Side-chain substitutions in a minibinder against a Eubacteriales transcriptional repressor

The target is a transcriptional repressor from Eubacteriales, possibly a single domain of it: MRKKREFGDDLRLCGLRNTKQRSAILEILGQSDQPLAAEQVFTELINKGITVNLSTVYRTLDILSAKNLATKLNITGENRTLFEYNEEVHRHYLICLGCKEIITINNCPLKGYEKSLAKETNYAIAGHKLDVYGYCPKCNQNREGQEEDE

The starting minibinder is: SQEELDRAWREFFRRFDRLYQRHKAGKPLDEEIVREMEDLLEILRGGRYYPQMKKSLENLIKRFQQ

The two are predicted to dock like this:
């Protein structure tokens, strides 16, 4: 469950000036259950009454990503970069290669592995990236029908 | 086709921006642009972006009524 919070503090802790635009972008990302394209963030900003152009949205999302306040996602079969708020509890996604549906996976399977890896290597583990690709039941049924004929 | 979906995506946001610029200029809602955007949304129906795009258009239209 995501609640409104003081995004200005997050910006200041990362060495960024707290602007209305930056905090609004973080709010949009933080309140979304799914990763968003820059164009979607743009439309949300406009509908909140915040004047912005799309190039500024791209630039801001890049800055927020470089400061680890947002995470960039490039998923297979998607031509555009998606962005999500970088939460303390990170999320992983299951993506259908057929219809591009995205399902959130709430349990991170790598936490135990990362603990073991840190123990064995003495690394301070800083993170990982994991998304899973496959076919939803509907798309898979279409695939299996075609392959069974051969 | 993916090319068709990508074009519909780009054309929708181009028209979203045009409606927004009209609102900023104090001009009335252009219903032809709205119809074009609704047609583009129909191409994108069933895709993951459709619900948010539809809602965004509805919200922009409401701003013209205020």
């Amino acid at each position: 469950m995501r609640k409104k919070r003081e995004f200005g503090d997050d910006l200041r802790l990362c060495g960024l000036r707290n602007t209305k635009q930056r905090s609004a972008i973080l709010e949009i990302l933080g309140q979304s259950d799914q990763p968003l394209a820059a164009e979607q963030v743009f439309t949300e900003l406009i509908n909140k009454g915040i004047t912005v152009n799309l190039s500024t949205v791209y630039r801001t999302l890049d800055i927020l990503s470089a400061k680890n306040l947002a995470t960039k996602l490039n998923i297979t079969g998607e031509n555009r970069t998606l962005f999500e708020y970088n939460e303390e509890v990170h999320r992983h996604y299951l993506i259908c290669l057929g219809c591009k549906e995205i399902i959130t996976i709430n349990n991170c399977p790598l936490k135990g592995y990362e603990k073991s890896l840190a123990k064995e290597t003495n690394y301070a583990i800083a993170g990982h990236k994991l998304d899973v690709y496959g076919y939803c039941p509907k798309c898979n049924q279409n695939r299996e029908g075609q392959e069974e004929d051969e | 086709s993916q090319e068709e979906l990508d074009r519909a995506w780009r054309e929708f946001f181009r028209r979203f921006d045009r409606l927004y610029q009209r609102h900023k200029a104090g001009k009335p809602l252009d219903e032809e642009i709205v119809r074009e955007m609704e047609d583009l949304l129909e191409i994108l129906r069933g895709g993951r972006y459709y619900p948010q795009m539809k809602k965004s258009l509805e919200n922009l239209i409401k701003r013209f009524q205020q």

All structures here are computed, and every effect on binding is a prediction, not a measurement.

Modeling suggests that with F13→H, in helix 1, the binder loses affinity for the target. Phenylalanine lies against the target's E39 and T43, whereas histidine keeps only E39, and the binder sits differently. The smaller, more polar ring probably covers this surface less well. The starting design remains the running best.

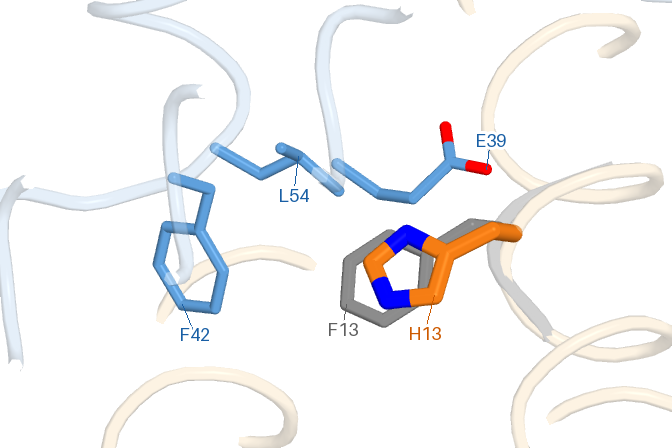
F13→H near target E39, F42 and L54, with the old binder laid onto the new pose, the old side chain gray, the new one orange and target residues blue. The close-ups each come from a single predicted structure, whose polar contacts are dashed; the description keeps to bonds found in a majority of the models.

The Q52→N substitution, in helix 3, is predicted to reduce affinity. Glutamine hydrogen-bonds to the target's Q40, T43 and E44, while asparagine only grazes Q40. The amide is the same, but on a chain one carbon shorter it seems unable to reach those partners.

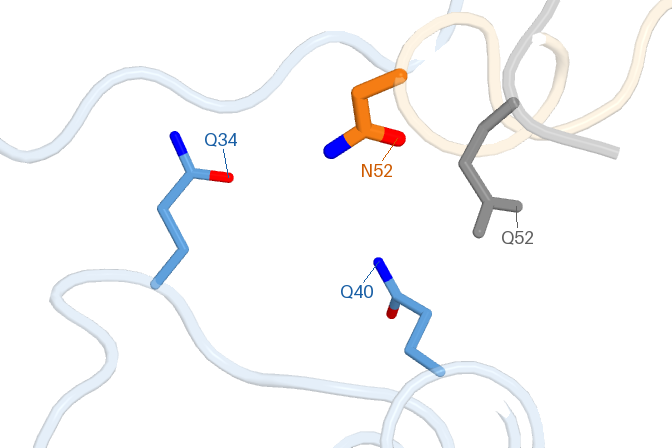
Q52→N near target Q34 and Q40, with the old binder laid onto the new pose.

From what the model says, D6→W in helix 1 likely diminishes binding. Aspartate forms a hydrogen bond with the target's N79 and a salt bridge with its R80. The mutant cannot be placed reliably, so its contacts are unknown, but a bulky, neutral ring cannot supply that charge pairing.

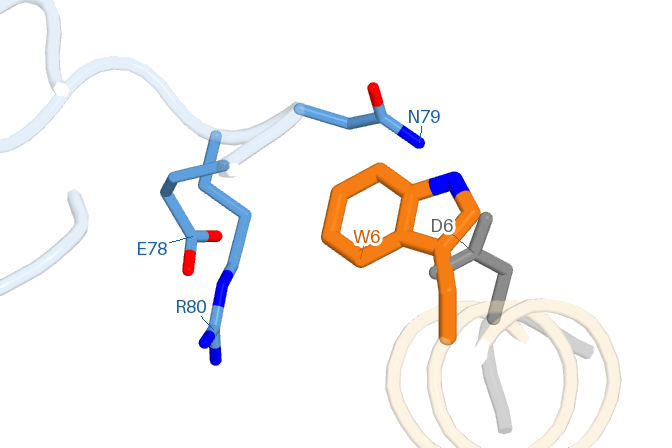
D6→W beside target E78, N79 and R80.

It would seem that R48→V, in the loop before helix 3, leaves predicted affinity lower. Arginine reaches out to hydrogen-bond with the target's Q34, which short, nonpolar valine cannot do. That loss is a plausible cause, though the mutant's position on the target is uncertain.

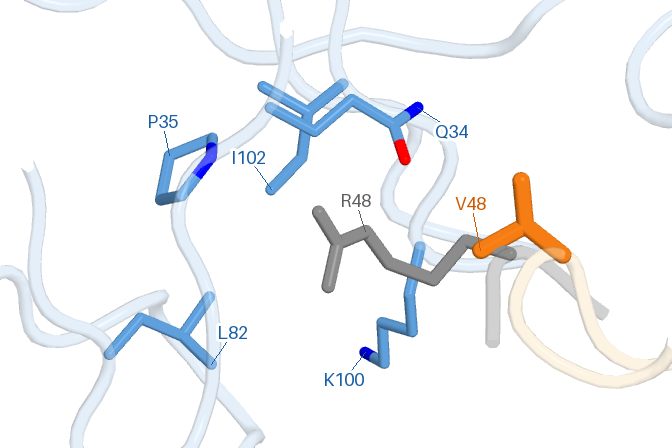
R48→V with target Q34, P35, L82, K100 and I102.

If W9→K is engineered into helix 1, the target is expected to find the binder a far looser partner. Tryptophan rests against the target's A37, E39 and R80, while the lysine mutant has no dependable pose. A thin, flexible, charged chain is presumably a poor replacement for a broad ring.

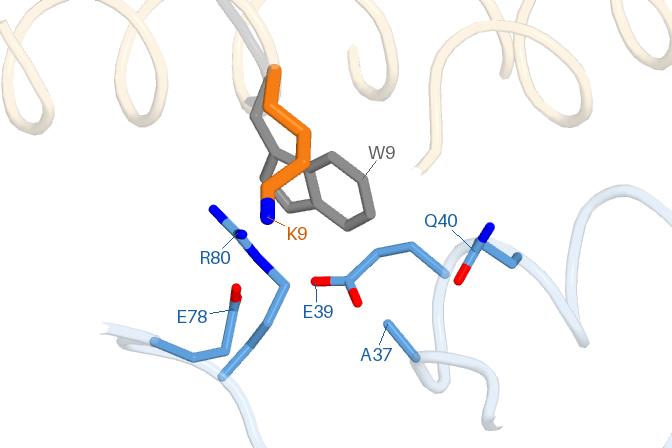
W9→K near target A37, E39 and R80, with the mutant laid onto the earlier design's pose.

The model suggests that R48→I costs the binder affinity. Isoleucine settles against the target's K100, E101 and I102, but the hydrogen bond to target Q34 is gone. Binder Y49 also lets go of target E78, and binder S56 loses its bond to target T43. Taken with valine, this suggests that branched hydrocarbons cannot replace a long polar side chain here.

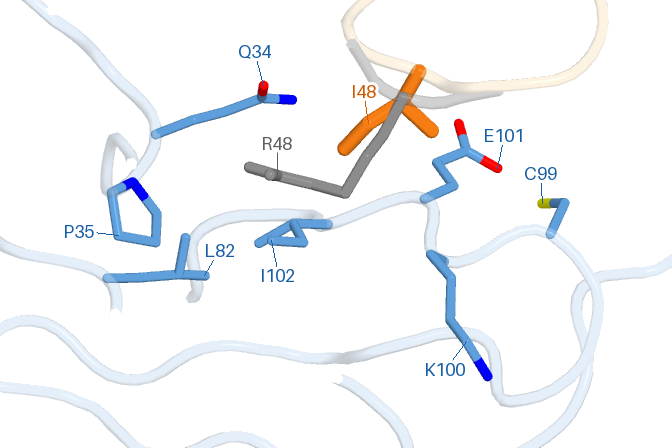
R48→I with target Q34, K100, E101 and I102.

The F16→H substitution, in helix 1, greatly reduces computed affinity. Phenylalanine leans on T43 and I46 of a target helix. No trustworthy arrangement emerges for the mutant, but a polar imidazole is probably ill suited to the hydrocarbon surface of that isoleucine.

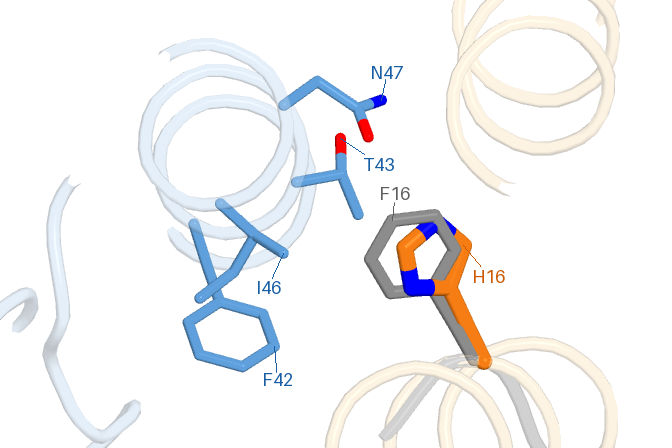
F16→H near target F42, T43 and I46, with the mutant laid onto the earlier design's pose.

According to the model, D6→K likely weakens binding severely. The mutant's placement is unresolved, but it puts a positive charge where aspartate pairs with the target's R80. Trading attraction for repulsion could explain why lysine fares even worse than neutral tryptophan.

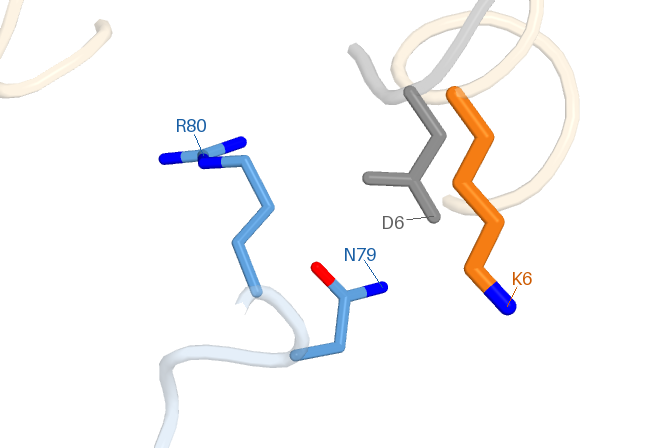
D6→K beside target N79 and R80.

It appears that F13→W leaves predicted affinity much higher. Tryptophan touches the same target residues as phenylalanine, E39 and T43, and the differences lie elsewhere. Binder D17 now meets the target's N53 and L54 and hydrogen-bonds to the L54 backbone, while binder Q52 gives up its packing against target Q40 and its bonds to target T43 and E44. The larger ring may seat helix 1 more favorably, which would fit the loss seen with the smaller histidine. This mutant becomes the running best, and W13 is carried forward.

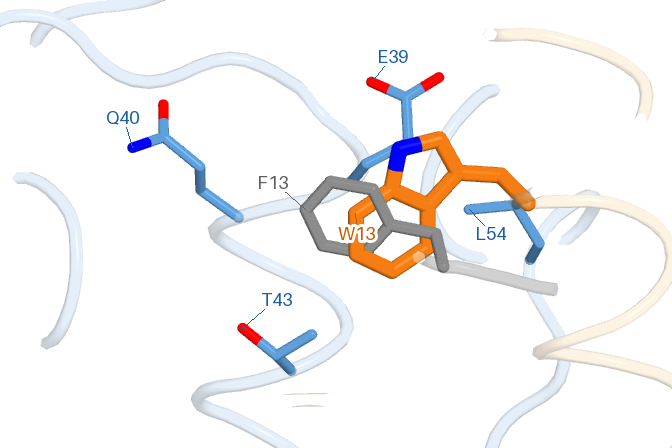
F13→W with target E39, Q40, T43 and L54.

If W9→Y is built into this new running best, the modeled affinity stays about the same. Like tryptophan in this design, tyrosine hydrogen-bonds to the target's E39 and lies against E39 and R80. Binder Q52 also regains its bond to target T43. An aromatic ring with a hydrogen-bond donor seems sufficient here, but with no clear gain, W9 stays.

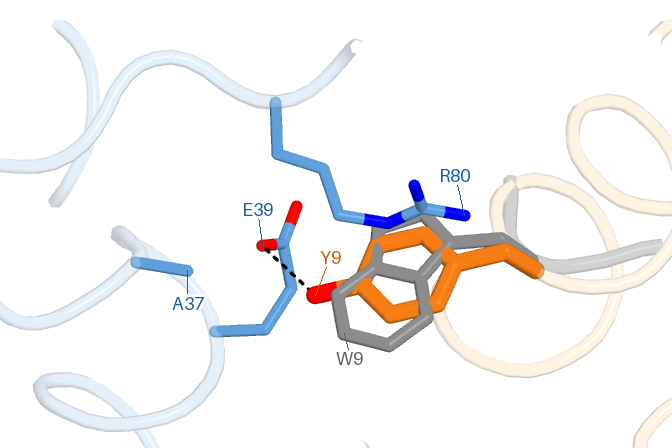
W9→Y with target A37, E39 and R80.

Modeling indicates that with D17→L, in helix 1, the binder loses a great deal of affinity. Leucine still touches the target's F42 and L54, but loses N53 and the hydrogen bond to the L54 backbone. Bonds from binder W9 to target E39 and from binder Q21 to the target's V52 backbone also disappear. New contacts by binder Y20 and Q52 apparently cannot make up for these polar links.

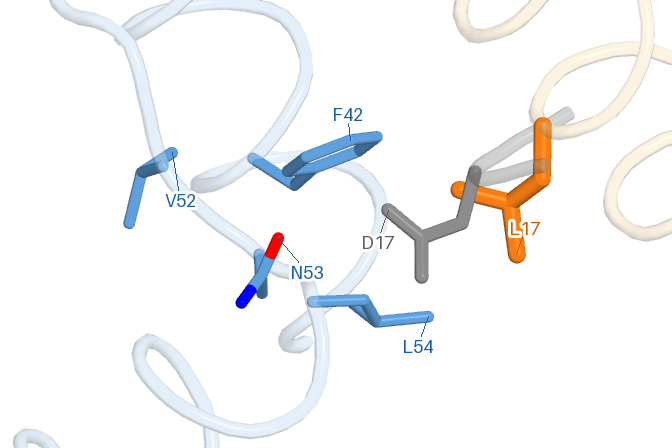
D17→L with target F42, V52, N53 and L54.

The Y20→F substitution, further along helix 1, is roughly neutral for predicted affinity. Both rings rest on the target's I46, so the tyrosine hydroxyl appears to add little in this design. The running best keeps Y20.

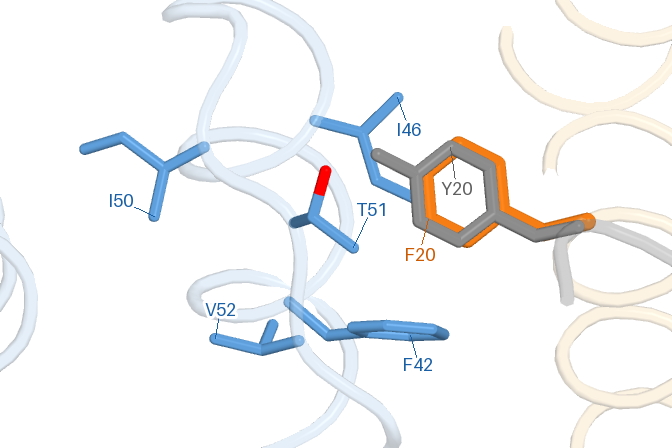
Y20→F with target F42, I46, I50 and T51.

From what the model says, D17→I likely diminishes binding sharply. Isoleucine, like leucine, keeps contact with the target's F42 and L54 while losing N53 and the L54 backbone bond. Binder Q21 again loses its bond to target V52. Two differently shaped hydrocarbons give the same result, which points to the missing carboxylate: a backbone NH needs an acceptor even when its neighbors are nonpolar.

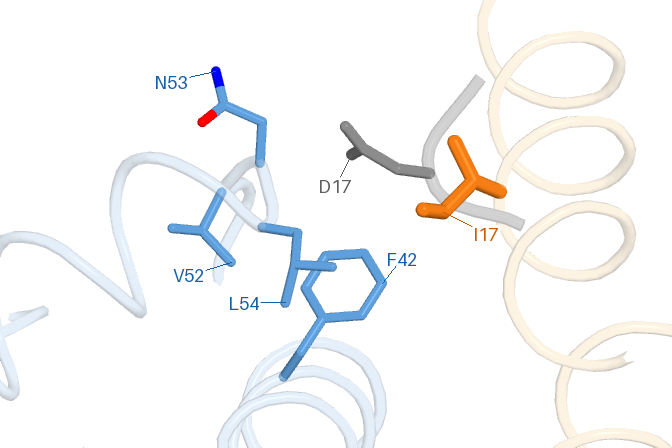
D17→I with target F42, V52, N53 and L54.

It would seem that F16→M leaves computed affinity higher. In the running best, phenylalanine contacts the target's F42 and T43, whereas methionine lies against I46. Binder W13 shifts its contact from target T43 to F42, and binder Y20 gains both that phenylalanine and a hydrogen bond to the target's I50 backbone. Methionine is flexible and, unlike histidine, nonpolar, so it may preserve the hydrophobic patch while letting the neighboring rings settle. M16 joins W13 in the running best.

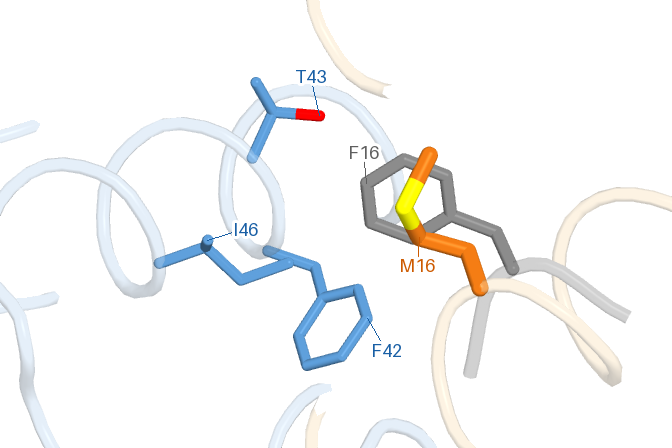
F16→M with target F42, T43 and I46.

If Q21→W is introduced into helix 1, the target is predicted to find the binder a much looser partner. Glutamine hydrogen-bonds to the target's V52 backbone and touches N53. Tryptophan spreads over T51, V52 and N53 without making that bond. Although binder R63 gains packing against target I46, binder M16 loses it, binder Y20 stops packing against target I50, and binder K24 loses its bond to the target's G49 backbone. The bulky ring seems to disturb the fit of its neighbors.

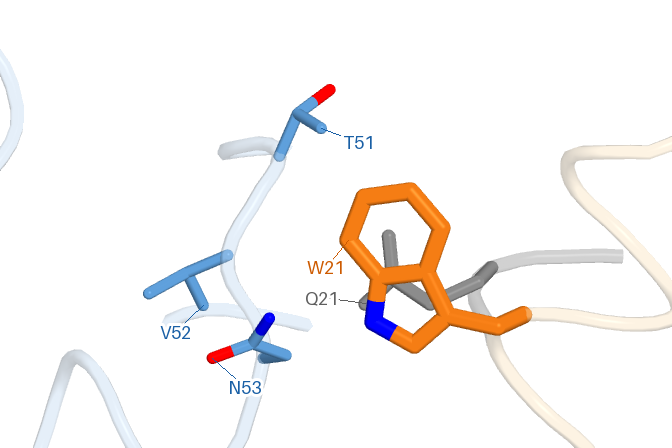
Q21→W with target T51, V52 and N53.

Modeling suggests that with S56→Q, in helix 3, the binder roughly retains its affinity. Serine hydrogen-bonds to the target's T43, while glutamine rests against T43 and bonds to N47 instead. Binder Y49 also loses contact with target R80. The exchange looks about even, and S56 stays.

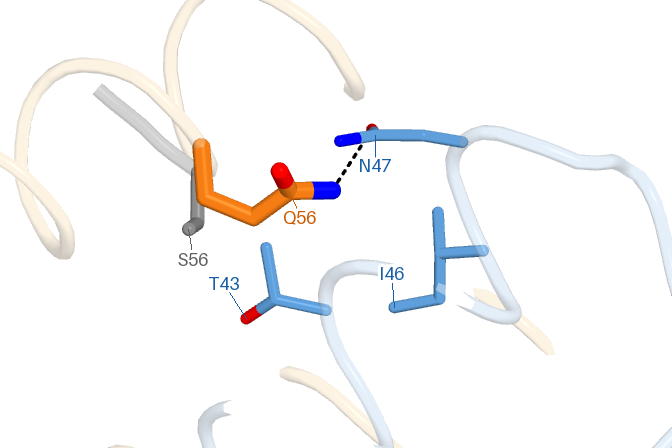
S56→Q with target T43, I46 and N47.

The Y49→E substitution, in helix 3, strongly reduces predicted affinity. Tyrosine lies against the target's Q40 and R80 and hydrogen-bonds to E78. Glutamate makes a salt bridge with R80, but brings its negative charge close to E78. Binder W9 also loses its bond to target E39, as does binder R48 to the target's K100 backbone. Repulsion and the missing ring probably outweigh the new charge pair.

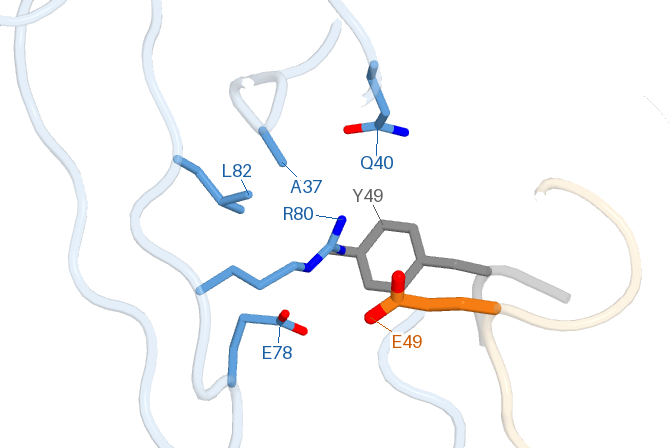
Y49→E with target Q40, E78 and R80.

By the model's account, Y20→E likely diminishes binding greatly. In the running best, tyrosine covers the target's F42, I46 and I50 and bonds to the I50 backbone. The mutant finds no convincing position, plausibly because a carboxylate is costly to bury against nonpolar residues. Phenylalanine's earlier neutral result also suggests that the ring is what counts.

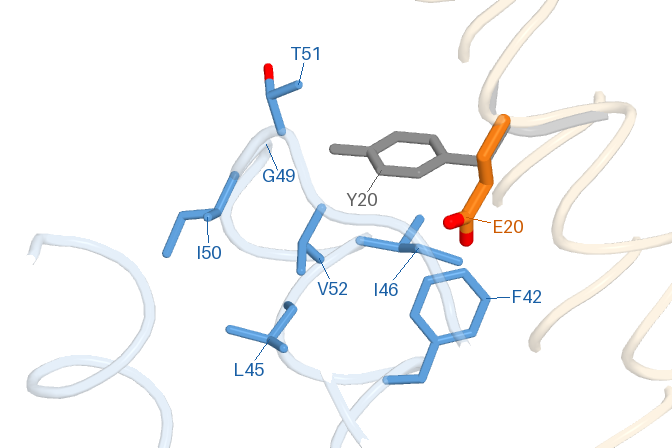
Y20→E near target F42, I46 and I50, with the mutant laid onto the earlier design's pose.

The best design overall carries F13→W and F16→M and is predicted to bind far better than the starting design. Its sequence is: SQEELDRAWREFWRRMDRLYQRHKAGKPLDEEIVREMEDLLEILRGGRYYPQMKKSLENLIKRFQQ

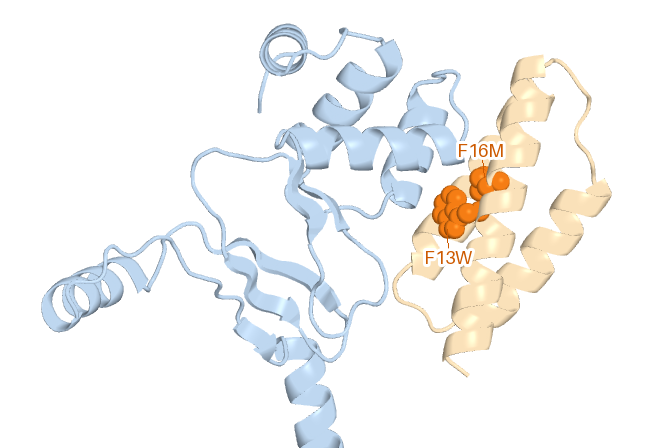
The whole final complex, with the target pale blue, the binder pale orange and the side chains changed by F13→W and F16→M as orange spheres.

The predictions favor a binder whose helix 1 presents large, mostly nonpolar side chains to the target's E39, F42, I46, I50 and R80. That means tryptophan or tyrosine at binder position 9, tryptophan at 13, methionine at 16 and an aromatic ring at 20. Beside these, they favor polar side chains that bond to the target's backbone: binder D17 to L54 and binder Q21 to V52. Binder K24 makes a similar bond to target G49, though its importance is untested.

In the binder's loop and helix 3, the predictions favor a long polar residue at 48, tyrosine at 49 and the reach of glutamine at 52. Position 56 accepts serine or glutamine, and the untested R63 bonds to the target's backbone at I46 and N47. Aspartate is preferred at binder position 6 in the starting design, although it is not among the final contacts.

The changes to avoid in the binder are histidine at 13 or 16, lysine at 9, glutamate at 20 or 49, branched hydrocarbons at 17 or 48, a bulky ring at 6 or 21, and a positive charge at 6 facing the target's R80. In these models, added nonpolar contact does not repay the loss of a well-placed hydrogen bond to the target's backbone.